Student: What is the target, and where does the binder sit?

Tutor: It is a ubiquitin-like domain-containing protein from the plant subfamily Crotonoideae. The binder, a nanobody, is modelled against a face of strands and loops with both hydrophobic and charged residues. All structures and outcomes here are computed, not measured.

Student: I number each chain sequentially, without an antibody scheme.

Target: MDRPAGGINVTVRSQDGQEKCYRIKLETPIAKLLRFYCDTKQLEYDTMVFLIKGRRFNQKKTPAELNLKDGVQIEAFMHQNGGGCKGV

Starting binder: QVQLQESGGGLVQAGGSLRLSCVASGRSISNSLTVWFRQAPGKERKFVAAINGGKLSYAESVKGRFTISRDNAKNTVHLQMNSLKPEDTAVYYCHSFDWKTKEDYWGKGTQVTVSS

In silico complex, binder last:
């Protein structure tokens, strides 16, 4: 009875073809999901690029604001820099 | 400045093959994320394939039929499309994201039409 109305399933697909599925409320910024994805995979969020349908998007927006449909797929790409660590 | 130009599109019979090229000028694309996506009239854009450094990624609908590659000497990314189906009919665009500058570059697209 306390499930929020109006959520969508989001699939995040990594470069190797592995997928993680999440449910997110229509009012929650998509960046929250993407940061959680990065934490789970031990990735640094700021080094990632996420695409929907081949394009970058404003991750501070909610699924409602981006007009995302249930089952939307996000492609995740990591910078392939061999150094990894960055100094100031 | 970076400019991308797609080529290699055309009309082909179902089951046929085409090879698309995305030629970059102005900078090397070897350290970029380069993505092919496609859009049919009145339809949503669809991811097709990506090359990111040495790593490749494909949409499930094209895996096993399409191959993305890069020729660093010619600063070109290719999309080899085999076993083409009418559903592959679309304008194909390449997109490059430069990891260093964080800038996006787009081509104008090349039409692929697959007849039954």
């Amino acid at each position: 009875m306390d499930r929020p109305a109006g959520g969508i399933n989001v699939t995040v697909r990594s470069q190797d073809g592995q997928e993680k599925c999440y449910r997110i409320k229509l009012e929650t910024p998509i960046a929250k999901l993407l940061r959680f994805y990065c934490d789970t995979k031990q990735l640094e969020y700021d080094t990632m690029v996420f695409l929907i349908k081949g394009r970058r998007f404003n991750q501070k927006k909610t699924p409602a604001e981006l007009n995302l449909k249930d089952g939307v797929q996000i492609e995740a790409f990591m910078h392939q820099n061999g150094g990894g660590c960055k100094g100031v | 400045q970076v400019q991308l130009q797609e080529s290699g599109g055309g009309l082909v019979q179902a089951g046929g093959s085409l090879r698309l090229s995305c030629v970059a000028s102005g900078r090397s694309i070897s350290n970029s994320l380069t993505v092919w996506f496609r859009q049919a009239p009145g339809k949503e854009r669809k991811f097709v394939a990506a090359i990111n450094g040495g790593k490749l990624s494909y949409a499930e609908s094209v895996k096993g039929r399409f191959t993305i590659s890069r020729d660093n000497a010619k600063n070109t990314v290719h999309l080899q499309m085999n076993s083409l189906k009418p559903e592959d009919t679309a304008v194909y665009y390449c997109h490059s994201f430069d990891w260093k500058t964080k800038e996006d570059y787009w081509g104008k697209g090349t039409q692929v039409t697959v007849s039954s």

Binder Leu33 rests on target Val49 and Phe77, while Asn52 hydrogen-bonds to target Gln15 and the Met78 backbone. How does Leu33→Trp with Asn52→Ile compare with this baseline?

Tutor: Far behind in predicted binding, with no reliable pose. Tryptophan may crowd the site, and isoleucine cannot make those side-chain hydrogen bonds.

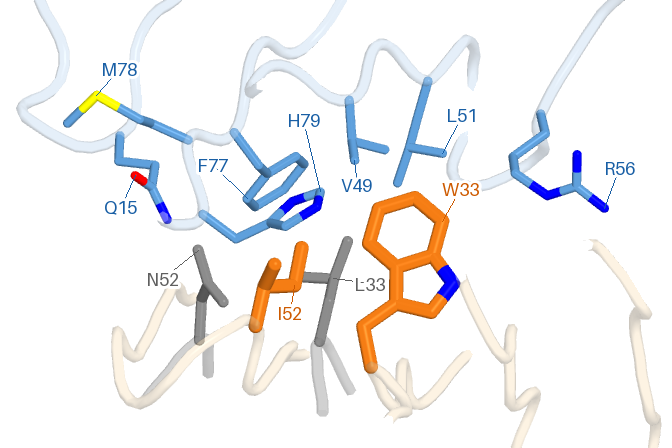
Leu33→Trp and Asn52→Ile near target Gln15, Val49 and Phe77, with old side chains gray, new ones orange and target residues blue. In every panel, a dashed line is a polar contact in that particular model; the text goes by what most predictions agree on, which may be fewer bonds.

Student: Binder Tyr58's backbone bonds to target Arg13, and Asp104 forms a salt bridge with target Arg56. Does Tyr58→Lys with Asp104→Val reduce binding?

Tutor: Yes, sharply, the prediction says, and placement becomes uncertain. Valine cannot keep the salt bridge, though lysine may contribute too.

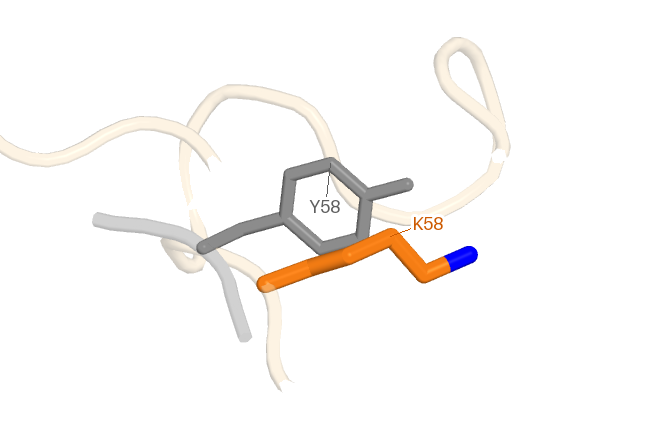
Tyr58→Lys, with no target residue close enough to draw.

Student: Binder Trp99 lies against target Val49, Phe77, Met78 and His79, sharing the first two with Leu33. What happens with Leu33→Gly and Trp99→Asn?

Tutor: Predicted binding deteriorates greatly, and no convincing complex emerges. Both mutations probably strip cover from the same hydrophobic patch.

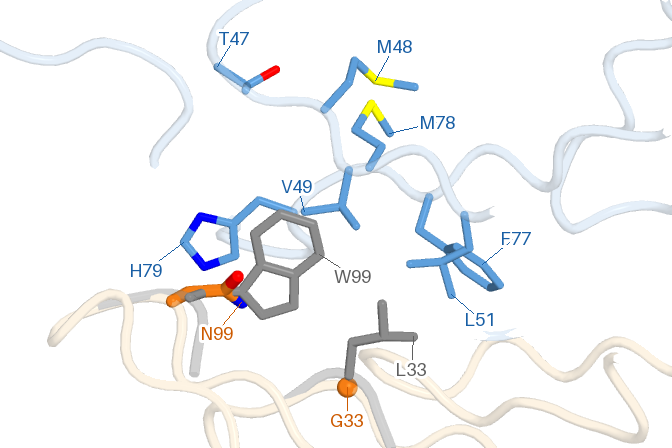
Leu33→Gly and Trp99→Asn, laid onto the earlier pose, near target Val49, Phe77 and His79.

Student: Binder Phe97 contacts target Val49 and Arg56, Asp104's partner. Would Phe97→Ile with Asp104→His hurt?

Tutor: Yes, it's predicted to hurt. Isoleucine only grazes Val49, and histidine touches Arg56 without a salt bridge. Binder Lys102 gains a hydrogen bond to the target Asp46 backbone, apparently too little compensation.

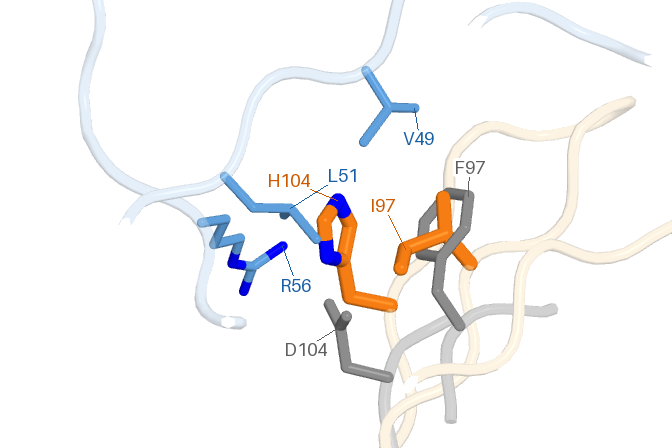
Phe97→Ile and Asp104→His near target Val49, Leu51 and Arg56.

Student: Binder Thr34 has no steady target contact, and Lys102 brushes target Arg56. Is Thr34→Met with Lys102→Arg a better binder?

Tutor: No, it's modelled as poorer. Methionine makes no steady contact either, and arginine skims target Asp46 and Met48. The contacts don't explain the decline.

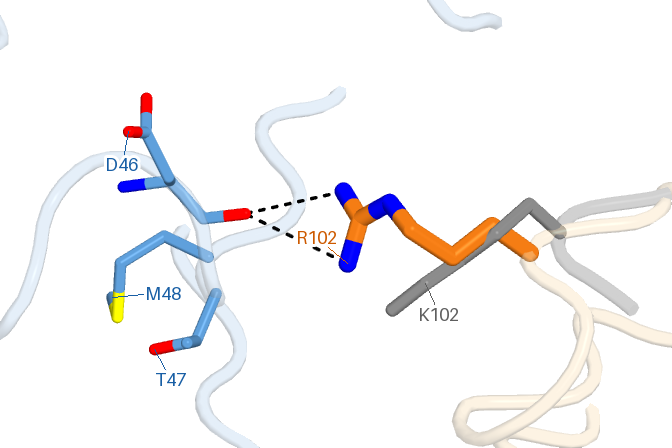
Lys102→Arg near target Asp46, Thr47 and Met48.

Student: Binder Ser57 touches target Gln15. Does Ser57→Arg, together with Lys102→Arg at the edge of target Arg56, bind more tightly?

Tutor: Yes, more tightly by prediction, and both mutations enter the baseline. Arg57 forms a salt bridge with target Glu75, bonds to the Ser14 and Gln15 backbones, and lies against Arg13 despite their like charges. Arg102 makes only light contacts. Binder Arg45 gains bonds to the target Ile52 and Lys53 backbones. Arg57's reach plausibly helps, though it isn't tested alone.

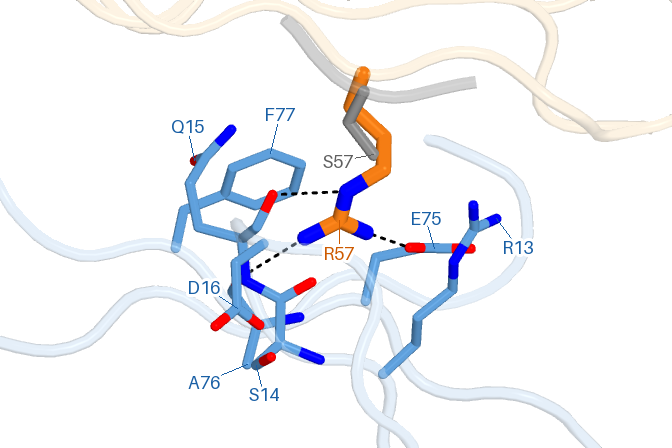
Ser57→Arg near target Arg13, Ser14, Gln15 and Glu75.

Student: Binder His95 bonds to the target Gly54 backbone, and Arg57 now pairs with target Glu75. How does Arg57→Glu with His95→Gln stack up?

Tutor: Far behind the baseline, as computed. Glutamate pairs with target Arg13 but sits near the negative Glu75. Glutamine loses the Gly54 bond, and binder Arg45 loses its bonds to the target backbone. The new salt bridge seems unable to cover these costs.

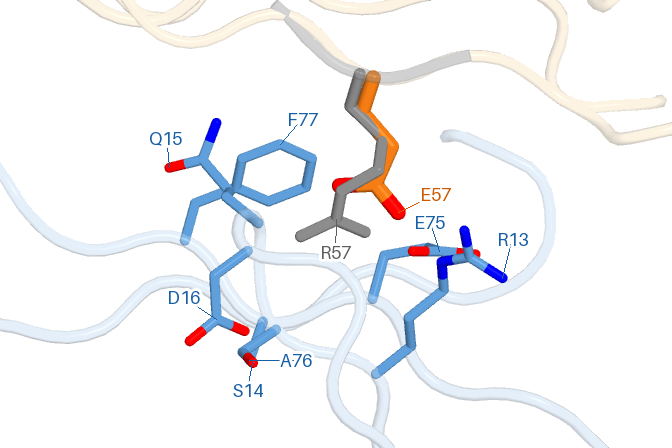
Arg57→Glu near target Arg13, Gln15 and Glu75.

Student: Binder Lys55 touches target Gln15 and Gln80. Does Lys55→Leu, with Arg57→Ser at the Glu75 contact, reduce binding?

Tutor: Yes, predicted binding falls. Leucine keeps both contacts, while serine bonds to target Arg13 but loses the salt bridge, the likelier cost.

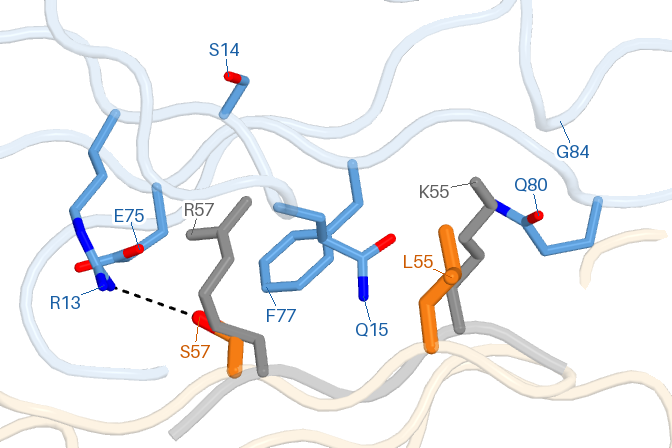
Lys55→Leu and Arg57→Ser near target Arg13, Gln15, Glu75 and Gln80.

Student: Binder Asn31 hydrogen-bonds to target His79, part of Trp99's patch. What happens with Asn31→Gly and Trp99→Leu?

Tutor: Binding is expected to deteriorate severely, and the model finds no dependable arrangement. Glycine cannot keep the side-chain bond, and leucine may be too small for the patch.

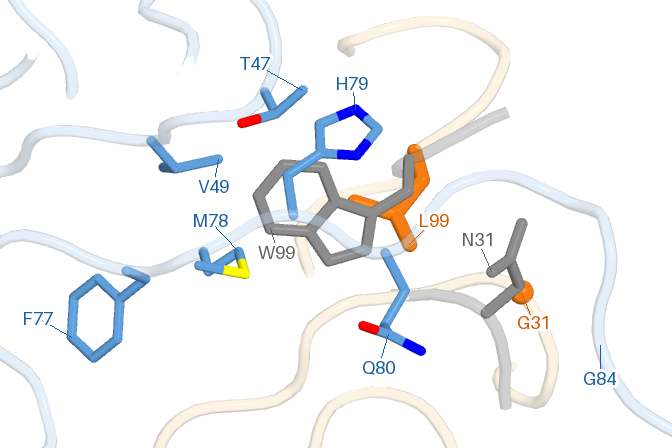
Asn31→Gly and Trp99→Leu near target Val49, Phe77 and His79.

Student: Binder Asn52 and Trp99 both contact target Met78, among others. Would Asn52→Asp with Trp99→Phe hurt?

Tutor: Yes, it's predicted to hurt badly, leaving the pose unresolved. Aspartate lacks asparagine's hydrogen-bond donor, and phenylalanine offers less surface than tryptophan. Either could matter.

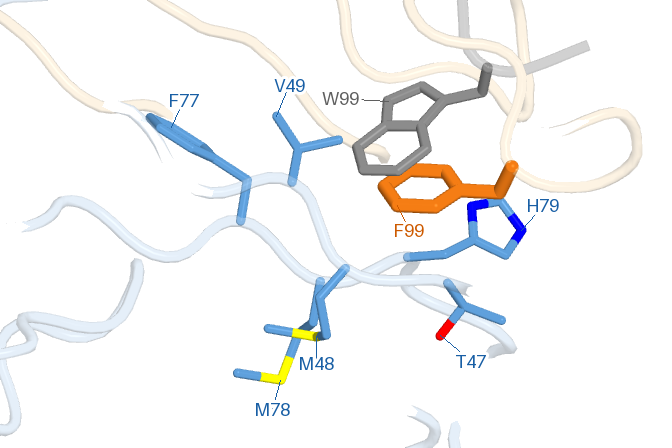
Trp99→Phe near target Val49, Phe77, Met78 and His79.

Student: Binder Val35 sits against target Gly54, and binder Gly53 grazes target Gln80. Is Val35→Leu with Gly53→Ser a better binder?

Tutor: No, much poorer in the prediction. Leucine meets target Leu51 and serine meets Gln80, but binder Arg45 loses its hold on target Ile52 and Lys53. The added bulk may shift the fit.

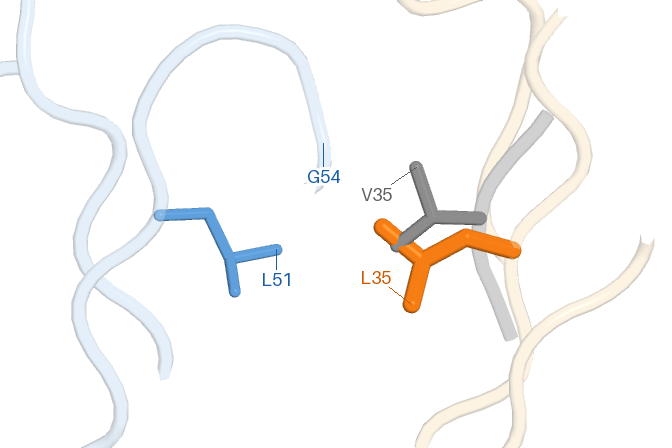
Val35→Leu near target Leu51 and Gly54.

Student: Neither binder Ser32 nor Lys100 contacts the target steadily. Does Ser32→Phe with Lys100→Ser bind more tightly?

Tutor: Yes, predicted binding is tighter, and both join the baseline. Neither new residue makes steady contact, though binder Arg102's backbone gains a bond to target Arg56. An effect on loop shape is possible, but their own contacts give no explanation.

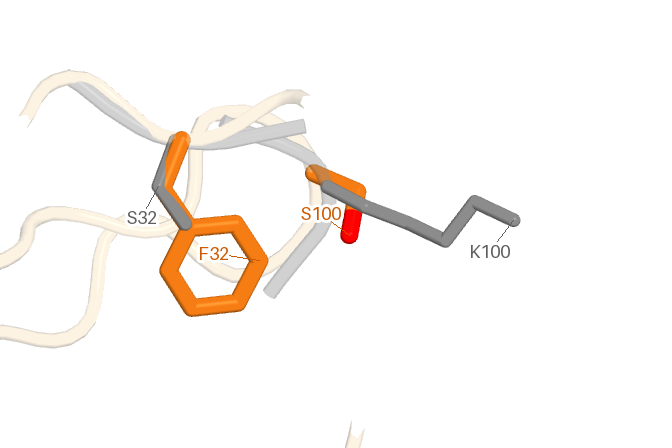
Ser32→Phe and Lys100→Ser, with no target residue close enough to draw.

Student: Binder Asn52 bonds to target Gln15 and Met78, while Lys55 touches Gln15 and Gln80. Where does Asn52→Leu with Lys55→Asn stand?

Tutor: Far behind in modelled binding, without a trustworthy pose. Leucine, like isoleucine earlier, cannot supply asparagine's hydrogen bonds, which may be the cause.

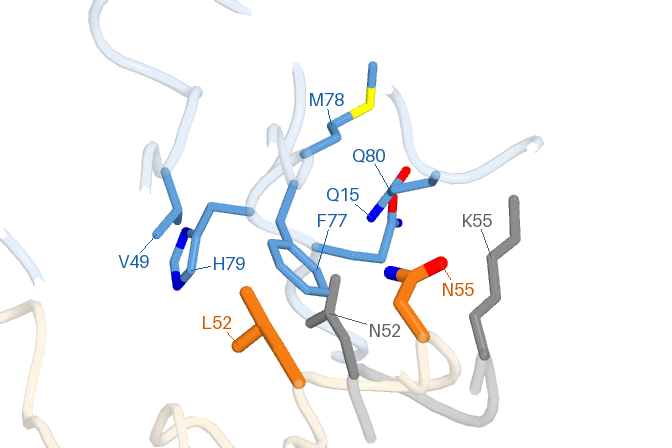
Asn52→Leu and Lys55→Asn near target Gln15, Met78 and Gln80.

Student: Binder Arg57 pairs with target Glu75, and Arg102 now bonds to target Arg56 and the Met48 backbone. Does Arg57→Lys with Arg102→Lys reduce binding?

Tutor: Yes, the model has it weakening. Lys57 keeps the salt bridge and bonds to the target Arg13, Ser14 and Ala76 backbones. Lys102 keeps the Arg56 bond but loses Met48. Positive charge alone seems insufficient at one or both positions.

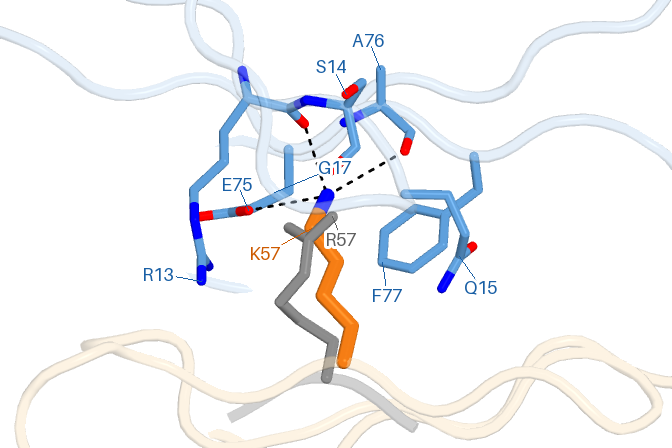
Arg57→Lys near target Arg13, Ser14, Glu75 and Ala76.

Student: Starting from those same arginine contacts, what happens with Arg57→Ser and Arg102→Lys?

Tutor: Predicted binding deteriorates. Serine only skims target Arg13, Gln15, Glu75 and Phe77, and lysine brushes Asp46 and Arg56. Losing both the salt bridge and the hydrogen bonds probably accounts for it.

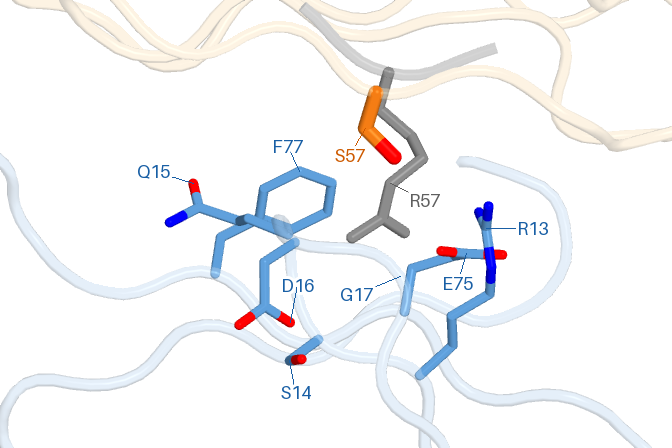
Arg57→Ser near target Arg13, Gln15, Glu75 and Phe77.

Student: Binder Gly53 grazes target Gln80, and Phe97 rests on target Val49 and Arg56. Would Gly53→Ser with Phe97→Asp hurt?

Tutor: Yes, it's predicted to hurt greatly, with no settled pose. Aspartate would put a charge against hydrophobic Val49, though Gly53→Ser also appeared in an earlier poor mutant.

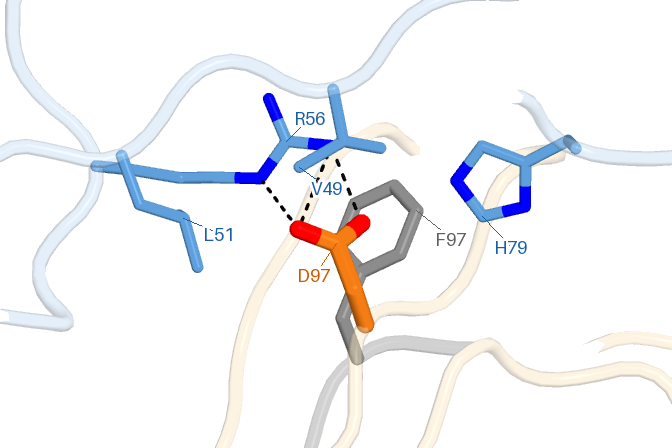
Phe97→Asp near target Val49, Leu51 and Arg56.

Student: Which design is best overall?

Tutor: The one carrying Ser32→Phe, Ser57→Arg, Lys100→Ser and Lys102→Arg. Its predicted binding is far better than the start's, with moderate confidence in the interface.

Final binder: QVQLQESGGGLVQAGGSLRLSCVASGRSISNFLTVWFRQAPGKERKFVAAINGGKLRYAESVKGRFTISRDNAKNTVHLQMNSLKPEDTAVYYCHSFDWSTREDYWGKGTQVTVSS

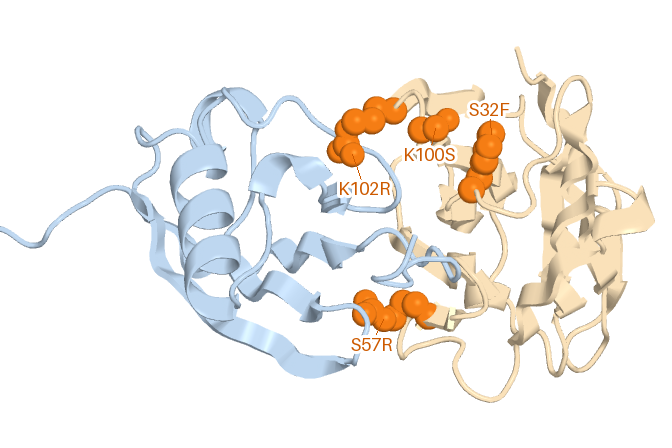
The final complex, with target pale blue, binder pale orange and changed side chains as orange spheres.

Student: What does this target want from a binder?

Tutor: The predictions favor hydrophobic cover for target Val49 and Phe77, supplied by binder Leu33, Phe97 and the broad ring of Trp99. Around that they favor polar partners: binder Asn52 for target Gln15 and Met78, His95 for Gly54, Arg57 for Glu75, Arg102 for the Met48 backbone, and Asp104 for Arg56.

They disfavor shrinking binder Trp99 or Phe97, replacing Asn52, removing Asp104's charge, making position 57 acidic, and adding bulk at 35 and 53 together. Every mutant changes two residues, so each single-position preference remains an inference.